# Fitting a nanobody to a 2OG-Fe dioxygenase

How can one binder satisfy an acidic helix, a hydrophobic patch of strand and a loop rich in leucine and proline? Carboxylates need polar partners, nonpolar side chains need cover, and exposed backbone offers hydrogen bonds only at particular angles. All three meet at this site on a 2OG-Fe dioxygenase family protein from Pseudomonadota.

Target: MTLSSLLPPLTPARELVQSLQDDGFAVVSAQDVAQIAHVDLNQLLNLTQFWEGLPRDPYLKDGGRYRFRRHSSFEVKGQSLAKVPHRAHWQSVDYNALHGGIERWFEPSQAELTSNPTWHALLLGLTHILDGVKQVNTWFIEAHQFRIDTTDGIGRPTPEGAHRDGVDFVAVFLINRVDVKGGETRIFSATGSTGLRFTLTEPWSLLLMNDEKMIHESTPIQPLGQYGYRDTLVLTFRSNGFQDSPNSSQQ

Starting nanobody: QVQLQESGGGLVQAGGSLRLSCTASGRTFSKRAVGWFRQAPGKEREFVATVSSDGSSTDYADSVKGRFTISRDNAKNTVYLQMNSLKPEDTAVYYCAATARGSWGGAGAFFYWGQGTQVTVSS

Co-folded model of the target and the binder:
Amino acid sequence: MTLSSLLPPLTPARELVQSLQDDGFAVVSAQDVAQIAHVDLNQLLNLTQFWEGLPRDPYLKDGGRYRFRRHSSFEVKGQSLAKVPHRAHWQSVDYNALHGGIERWFEPSQAELTSNPTWHALLLGLTHILDGVKQVNTWFIEAHQFRIDTTDGIGRPTPEGAHRDGVDFVAVFLINRVDVKGGETRIFSATGSTGLRFTLTEPWSLLLMNDEKMIHESTPIQPLGQYGYRDTLVLTFRSNGFQDSPNSSQQ
Amino acid sequence: QVQLQESGGGLVQAGGSLRLSCTASGRTFSKRAVGWFRQAPGKEREFVATVSSDGSSTDYADSVKGRFTISRDNAKNTVYLQMNSLKPEDTAVYYCAATARGSWGGAGAFFYWGQGTQVTVSS
Repeated sequence: MTLSSLLPPLTPARELVQSLQDDGFAVVSAQDVAQIAHVDLNQLLNLTQFWEGLPRDPYLKDGGRYRFRRHSSFEVKGQSLAKVPHRAHWQSVDYNALHGGIERWFEPSQAELTSNPTWHALLLGLTHILDGVKQVNTWFIEAHQFRIDTTDGIGRPTPEGAHRDGVDFVAVFLINRVDVKGGETRIFSATGSTGLRFTLTEPWSLLLMNDEKMIHESTPIQPLGQYGYRDTLVLTFRSNGFQDSPNSSQQ
Repeated sequence: QVQLQESGGGLVQAGGSLRLSCTASGRTFSKRAVGWFRQAPGKEREFVATVSSDGSSTDYADSVKGRFTISRDNAKNTVYLQMNSLKPEDTAVYYCAATARGSWGGAGAFFYWGQGTQVTVSS
């Protein structure tokens, strides 16, 4: 079948809770992301500067040199957001066949980003939406800044393939696309054969997913010329605490 | 969850008529645009018709304009495709599809699909 449009199916801000409940996902324009956060779009765009200088991912097991990232963790209780002490990122092999089962210590997000009022407003705005879906008042948030580039002639946003993250919700923002083709988003129902594909192209547009209901991936990128990159922000939300290694109880 | 079931397909002579039905499970059917698509053997699936969630807007492929009419009855969770003046080239499997909730602006992504119903137009 040939669909003539690869544009995302946009959901207005006022319908996000219902779309997450009914379909398991929603795609949100950058303007509506700003509305959710109660900020001007230019305030979000000013955060884009913090994707420059991301350090190389030292754990990438496929031998690639295309991934750069920073990590930070937060706790929201009611309307209160706190950055927690820096911690490892951990996933079981059930959720990440490539990198699961190890603790990965990434460089922290820069303090200028994580202390920024616009950053705080974004995270609080998103948890307010998610409170409407799950009826909780506490969220444990992992934030991942990514750059995927084409140094190797190809870059893989999801080298583990189509997956779930083992969390309650995932938010994926497009931050920037420079001189690349590909990076198509593909989402699938976890329990059925339904699926959708589209490309996020608007800076600060958002894919929001219920991780229990949806499997997701992004296709590889290739350069349009000599070099290009794709920047994203990935937030994961759990109501039951952070994901920890079985061995982390010794810390 | 939305599950879609087509019915009303069959064999008909050229110049004849058929009415397809698409019945949906779930409470949110009235919040979704619905479309009909078709796929002939050896060809790609093609768009036939759409109707907005409240029934106020419709659109049609050029090849079926004036012959086919899409309508919906939200009380019965059903969308219809009335096909008149059928031609042998209308022979295909016809699929009903619905958008994700909250889609608007005409860029609807049809996320839910039925299993299809065969329409065969004999000359």

Every structure and binding effect here is predicted, and none has been measured. Numbering runs sequentially along each chain, without an antibody scheme. Swaps are always in the binder: positions 28 to 34 lie in CDR1, and 100 to 112 in CDR3. Each step is compared with the baseline, the best design so far.

## Step 1

Q: Ala100 rests on target Phe25, Gly102 grazes target Leu10 and Thr11, and Tyr112 hydrogen-bonds to target Asp23. Imagine a version differing only by A100V/G102A/Y112R. How would its affinity compare?

A: Predicted affinity is far lower, and no reliable pose emerges. Crowding or the loss of tyrosine's hydrogen bond could be responsible.

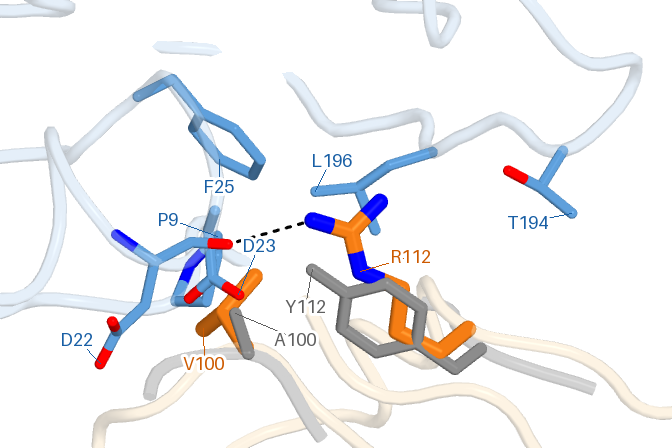
Y112R and A100V near target Asp23 and Phe25, with old side chains gray, new ones orange and target residues blue. The close-ups each come from a single predicted structure, whose polar contacts are dashed; only those that persist from model to model count as bonds in the text.

## Step 2

Q: Thr28 leans on target Asp22, and Phe111 nestles among target Phe25, Thr194, Gly195, Leu196 and Met214. Might T28G/G102Y/F111P/Y112L, which also alters Gly102 and Tyr112, make a weaker binder?

A: Yes, a much weaker one is predicted, with no dependable placement. Proline probably cannot cover the aromatic ring's patch, though any of the swaps could contribute.

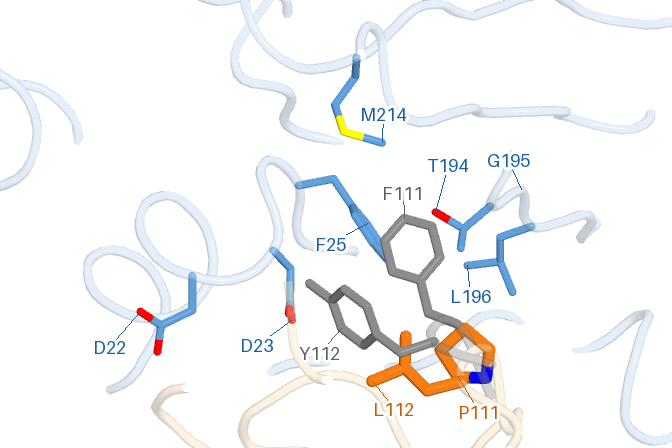
F111P and Y112L beside target Asp23, Phe25 and Leu196.

## Step 3

Q: Arg32 forms a salt bridge with target Asp23. Arg101 pairs with target Glu15 and Asp22 and hydrogen-bonds to Gln18, while Ser103 brushes target Pro9 and Leu10. If I introduce R32Y/R101K/S103Q, does binding go down?

A: Yes, it drops sharply in the prediction, and the pose is uncertain. Tyrosine lacks the charge, and lysine may not span the acids as arginine's broad guanidinium does.

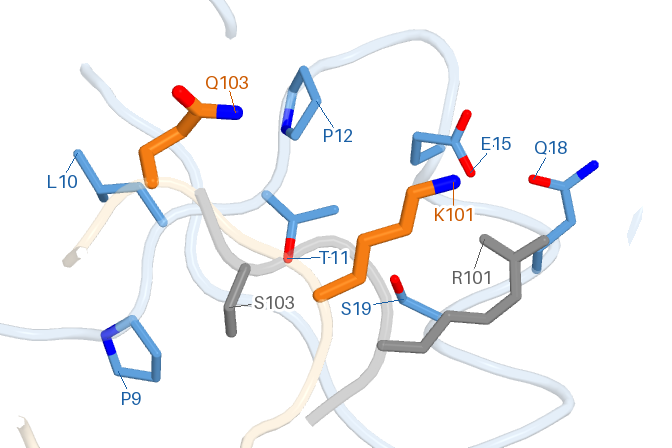
R101K and S103Q, laid onto the earlier pose, near target Pro9, Glu15 and Gln18.

## Step 4

Q: Ala100 and Phe111 both touch target Phe25, Gly102 skims the target loop, and Tyr112 bonds to target Asp23. Does A100V/G102R/F111Y/Y112L weaken binding?

A: It does, greatly, by prediction, and no convincing complex forms. An added hydroxyl may suit the hydrophobic patch poorly, but the other swaps cloud that reading.

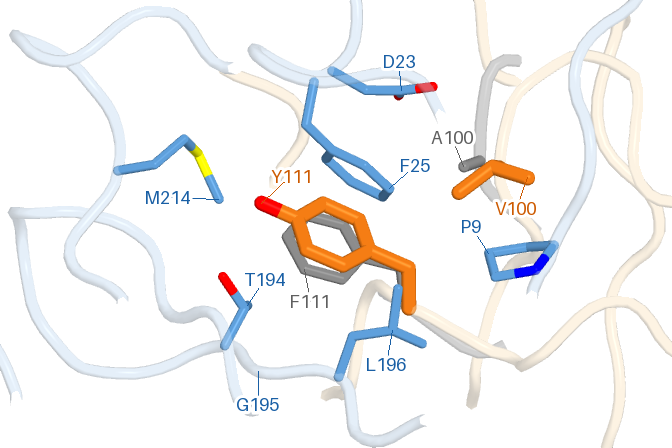
F111Y and A100V near target Phe25, Leu196 and Met214.

## Step 5

Q: Arg32 pairs with target Asp23, while Ala107 has no lasting contact. Should R32E/A107V go into affinity maturation?

A: No; it seems to undermine predicted binding severely and leaves the pose unresolved. A likely cause is putting a negative charge where it would face the target's aspartate.

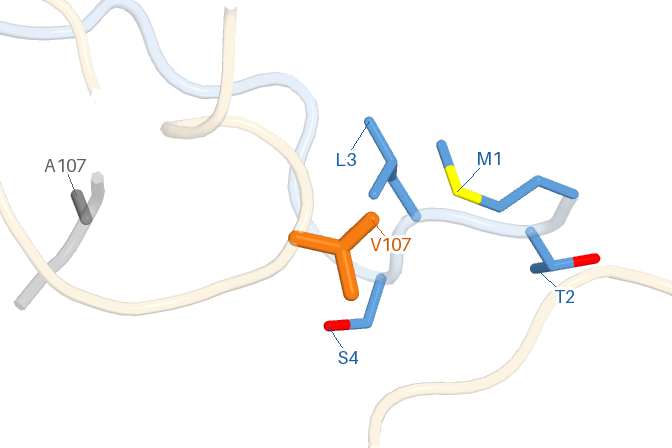
A107V, laid onto the earlier pose, with target Met1 through Ser4.

## Step 6

Q: Arg101 bridges target Glu15 and Asp22, and Trp104 has no settled partner. I'm planning R101K/W104Y. What happens to binding?

A: Predicted binding decreases, again without a trustworthy pose. Since lysine keeps the charge, arginine's shape and hydrogen bonding may matter too, although the Trp104 swap could share the blame.

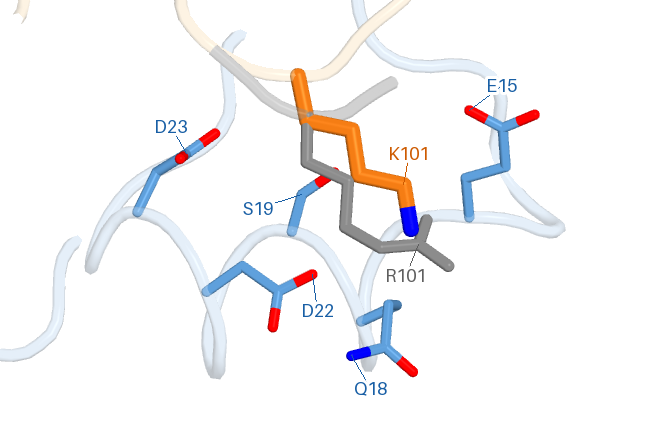
R101K beside target Glu15, Gln18 and Asp22.

## Step 7

Q: Arg32 and Arg101 supply the salt bridges to the target's helix. Picture the baseline with R32Y/R101Q. How would affinity compare?

A: Computed affinity is much lower, with no credible docking. Neutral replacements presumably leave target Glu15, Asp22 and Asp23 without their counter-charges.

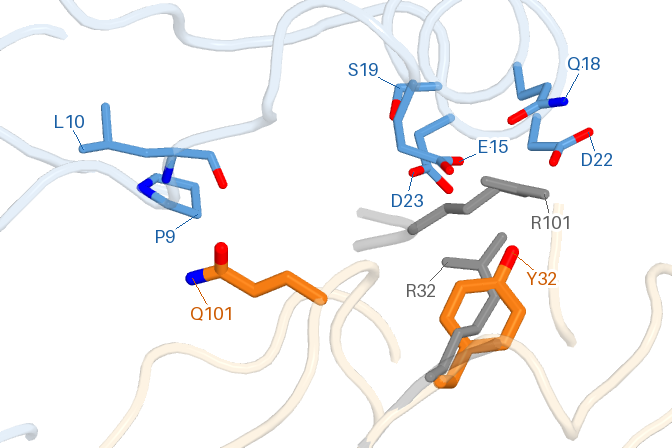
R101Q and R32Y, laid onto the earlier pose, near target Glu15, Asp22 and Asp23.

## Step 8

Q: Ala100 sits against target Phe25, and Ser103 only skims target Pro9 and Leu10. Could you tell me whether A100P/S103A makes a weaker binder?

A: Not weaker; it is predicted to be stronger and becomes the baseline. Pro100 touches both Pro9 and Phe25, and Ala103 settles on Pro9. Binder Trp104 gains a backbone-to-backbone hydrogen bond with target Leu10, and Tyr112 now also presses on target Asp23. Compact nonpolar side chains plausibly suit Pro9's ring, and proline may steady CDR3.

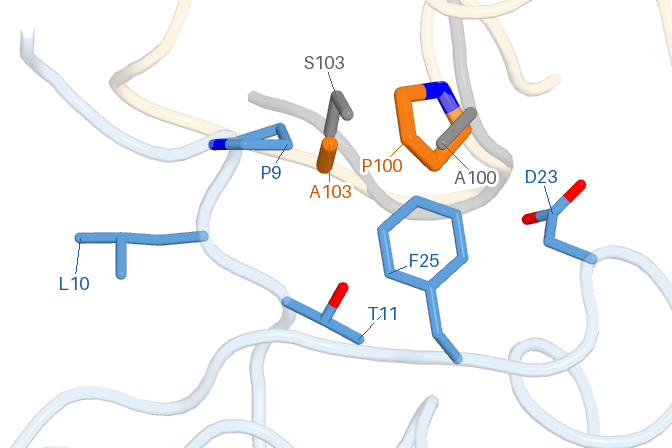
A100P and S103A against target Pro9 and Phe25.

## Step 9

Q: Thr28 now only grazes target Asp22, and Ala103 rests on target Pro9. So with T28K/A103F, does binding go down?

A: Yes, predicted binding drops. Phe103 still meets Pro9 and Lys28 hardly reaches Asp22, but the binder shifts. Its Arg27 gains a salt bridge to Asp22, while Pro100 leaves Pro9, and the backbone bonds from Arg101 to target Ser19 and Trp104 to target Leu10 vanish. The larger ring may pry CDR3 away.

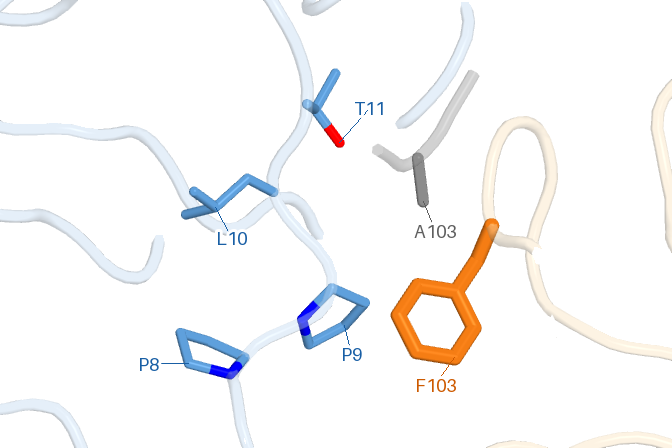
A103F beside target Pro9 and Leu10.

## Step 10

Q: Pro100 spans target Pro9 and Phe25, Gly102 skims target Leu10 through Pro12, and Phe111 covers the strand patch. Does P100I/G102Y/F111E weaken binding?

A: Yes, heavily in the model, which finds no secure pose. Burying glutamate among nonpolar residues is probably costly, and the other swaps add bulk.

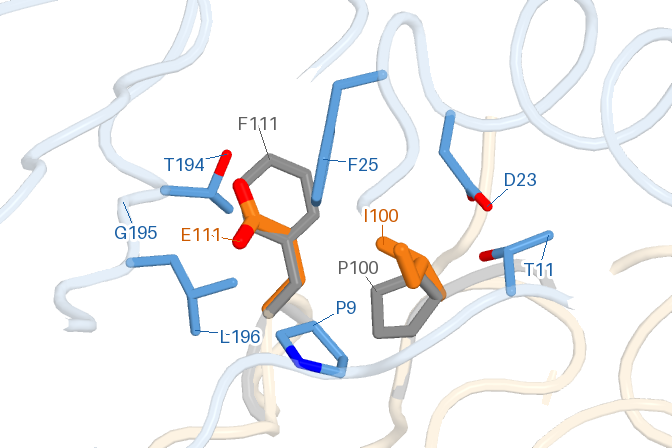
F111E and P100I, laid onto the earlier pose, near target Pro9, Phe25 and Leu196.

## Step 11

Q: Arg101 still pairs with target Glu15 and Asp22, and Gly106 makes no regular contact. Does R101E/G106K belong in the maturation round?

A: No; predicted binding suffers badly and the placement is unreliable. Glutamate at 101 would likely repel both acids.

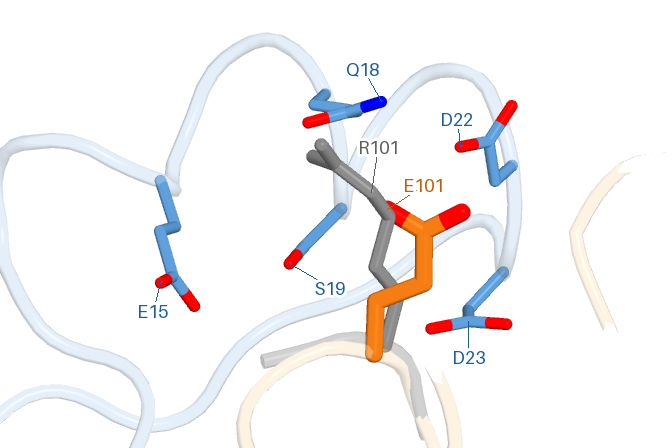
R101E facing target Glu15 and Asp22.

## Step 12

Q: Gly105 brushes target Leu7, Gly106 is free, and Phe110 skims target Gly195 and Leu196. I plan to introduce G105P/G106I/F110W. What happens to binding?

A: Predicted binding increases, making this the baseline. Ile106 lies against Leu7, Pro105 has no stable contact, and Trp110 remains peripheral. The pose moves, costing the backbone bonds to target Ser19 and Leu10 and binder Ala109's contact with Leu196. New hydrophobic contact or a stiffer loop may compensate, but the contacts alone do not settle it.

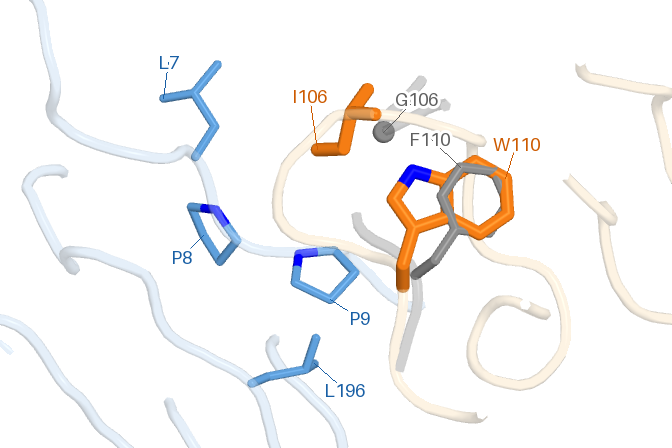
G106I and F110W near target Leu7 and Leu196, with the old binder laid onto the new pose.

## Step 13

Q: Ala107 grazes target Leu6, Trp110 borders the strand patch, and Phe111 sits on it. Suppose only A107S/W110F/F111L changes. How would affinity compare?

A: Modelled affinity is far lower. Ser107 and Phe110 make only glancing contacts. Leu111 keeps target Phe25, Thr194 and Gly195 and meets Asp23, but loses Leu196 and Met214. This suggests that hydrophobicity is insufficient without phenylalanine's reach.

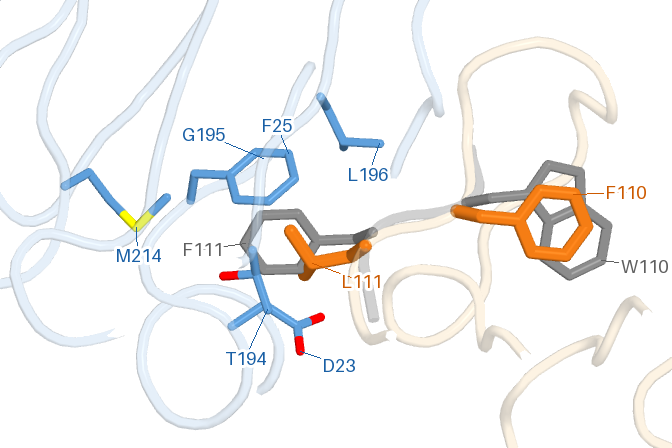
F111L and W110F near target Phe25, Leu196 and Met214.

## Step 14

Q: Ile106 lies on target Leu7, Ala107 grazes target Leu6, Ala109 rests on target Pro9, and Lys31 has no steady partner. I wonder whether K31R/I106S/A107S/A109G makes a weaker binder.

A: It is predicted to be stronger, in fact, and takes over as the baseline. Ser106 hydrogen-bonds to the backbone of target Leu7 and Pro8 while still touching Leu7. Ser107 and the backbone of binder Gly108 also bond to Leu7's backbone, and the bonds to target Ser19 and Leu10 return. Gly109 touches only lightly, and Arg31 stays free. Small residues probably let CDR3 approach closely enough to satisfy the loop's exposed backbone.

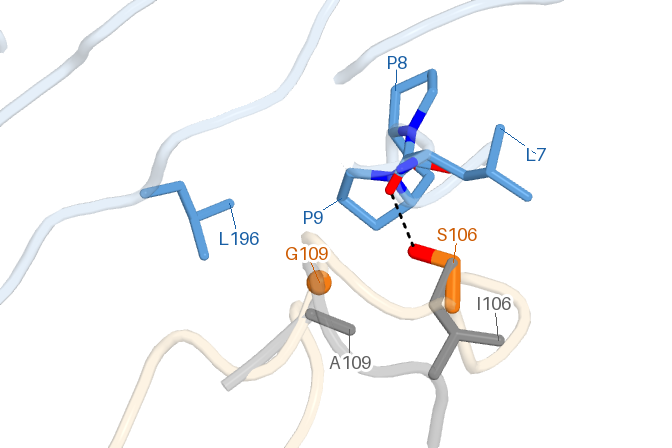
I106S and A109G along target Leu7, Pro8 and Pro9.

## Step 15

Q: On the target, Thr28 grazes Asp22, Pro100 covers Pro9 and Phe25, Arg101 bridges Glu15 and Asp22, and Tyr112 bonds to Asp23. If I introduce T28R/P100G/R101V/Y112F, does binding go down?

A: Yes, it falls in the prediction. Binder Arg28 and Arg27 now pair with Asp22, and Val101 retains the backbone bonds to target Ser19 and Asp23. However, the Glu15 salt bridge, Pro100's packing and Tyr112's hydrogen bond are gone. The new charge pairs apparently cannot repay those losses.

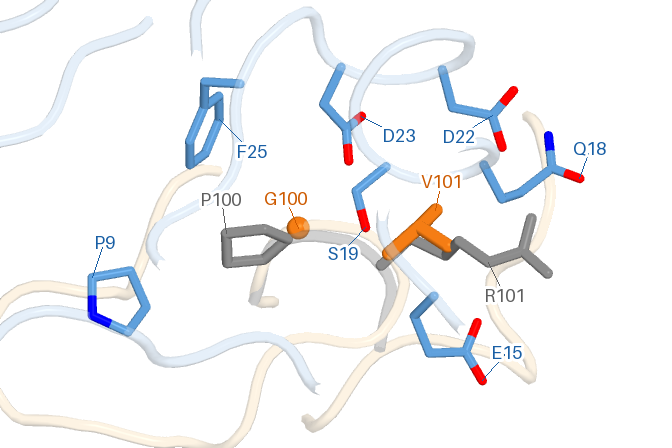
R101V and P100G near target Pro9, Glu15, Asp22 and Phe25.

## Step 16

Q: Val34 has no persistent target contact, while Trp104 lies on target Leu10 and bonds to it backbone to backbone. Does V34A/W104T weaken binding?

A: No, predicted binding looks unaffected, and the baseline stays. Ala34 makes no steady contact either. Thr104 keeps the backbone bond and adds a side-chain bond to Leu10's backbone, perhaps offsetting the lost packing.

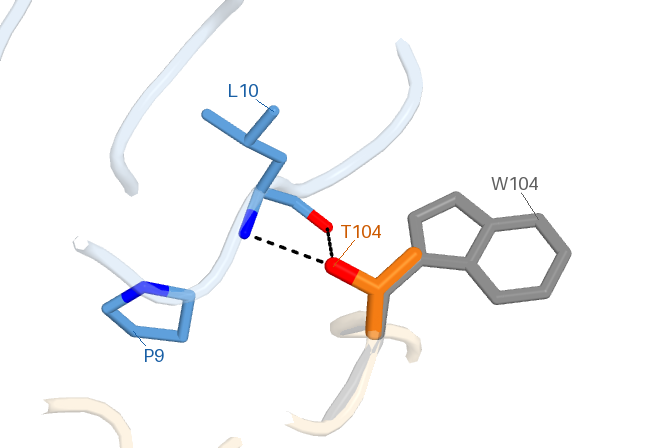
W104T beside target Pro9 and Leu10.

## What this target wants

The best design comes from step 14 and carries K31R/A100P/S103A/G105P/G106S/A107S/A109G/F110W. It is predicted to bind far better than the start, with a confidently modelled interface.

Final nanobody: QVQLQESGGGLVQAGGSLRLSCTASGRTFSRRAVGWFRQAPGKEREFVATVSSDGSSTDYADSVKGRFTISRDNAKNTVYLQMNSLKPEDTAVYYCAATPRGAWPSSGGWFYWGQGTQVTVSS

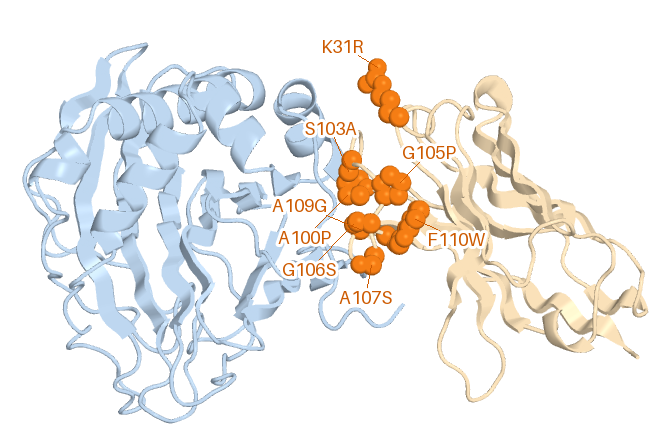
The final complex, with the target pale blue, the binder pale orange and side chains that differ from the start as orange spheres.

Swaps always came in groups, so each position's role is an inference. Against the target's acidic helix, the predictions favor binder Arg101 for Glu15 and Asp22, with Arg32 and Tyr112 for Asp23. On the strand patch, they favor Phe111, whose ring reaches from target Phe25 to Leu196 and Met214.

Along the target's loop, they favor a close fit: binder Pro100 and Ala103 on Pro9, and Ser106, Ser107 and Gly108 bonding to the backbone around Leu7. Position 104 bonds to target Leu10 through its backbone and appears to accept tryptophan or threonine.

The predictions disfavor designs that remove or reverse the charge at 32 or 101, substitute lysine for Arg101, replace Phe111 or Tyr112, or add bulk at 102 or 103.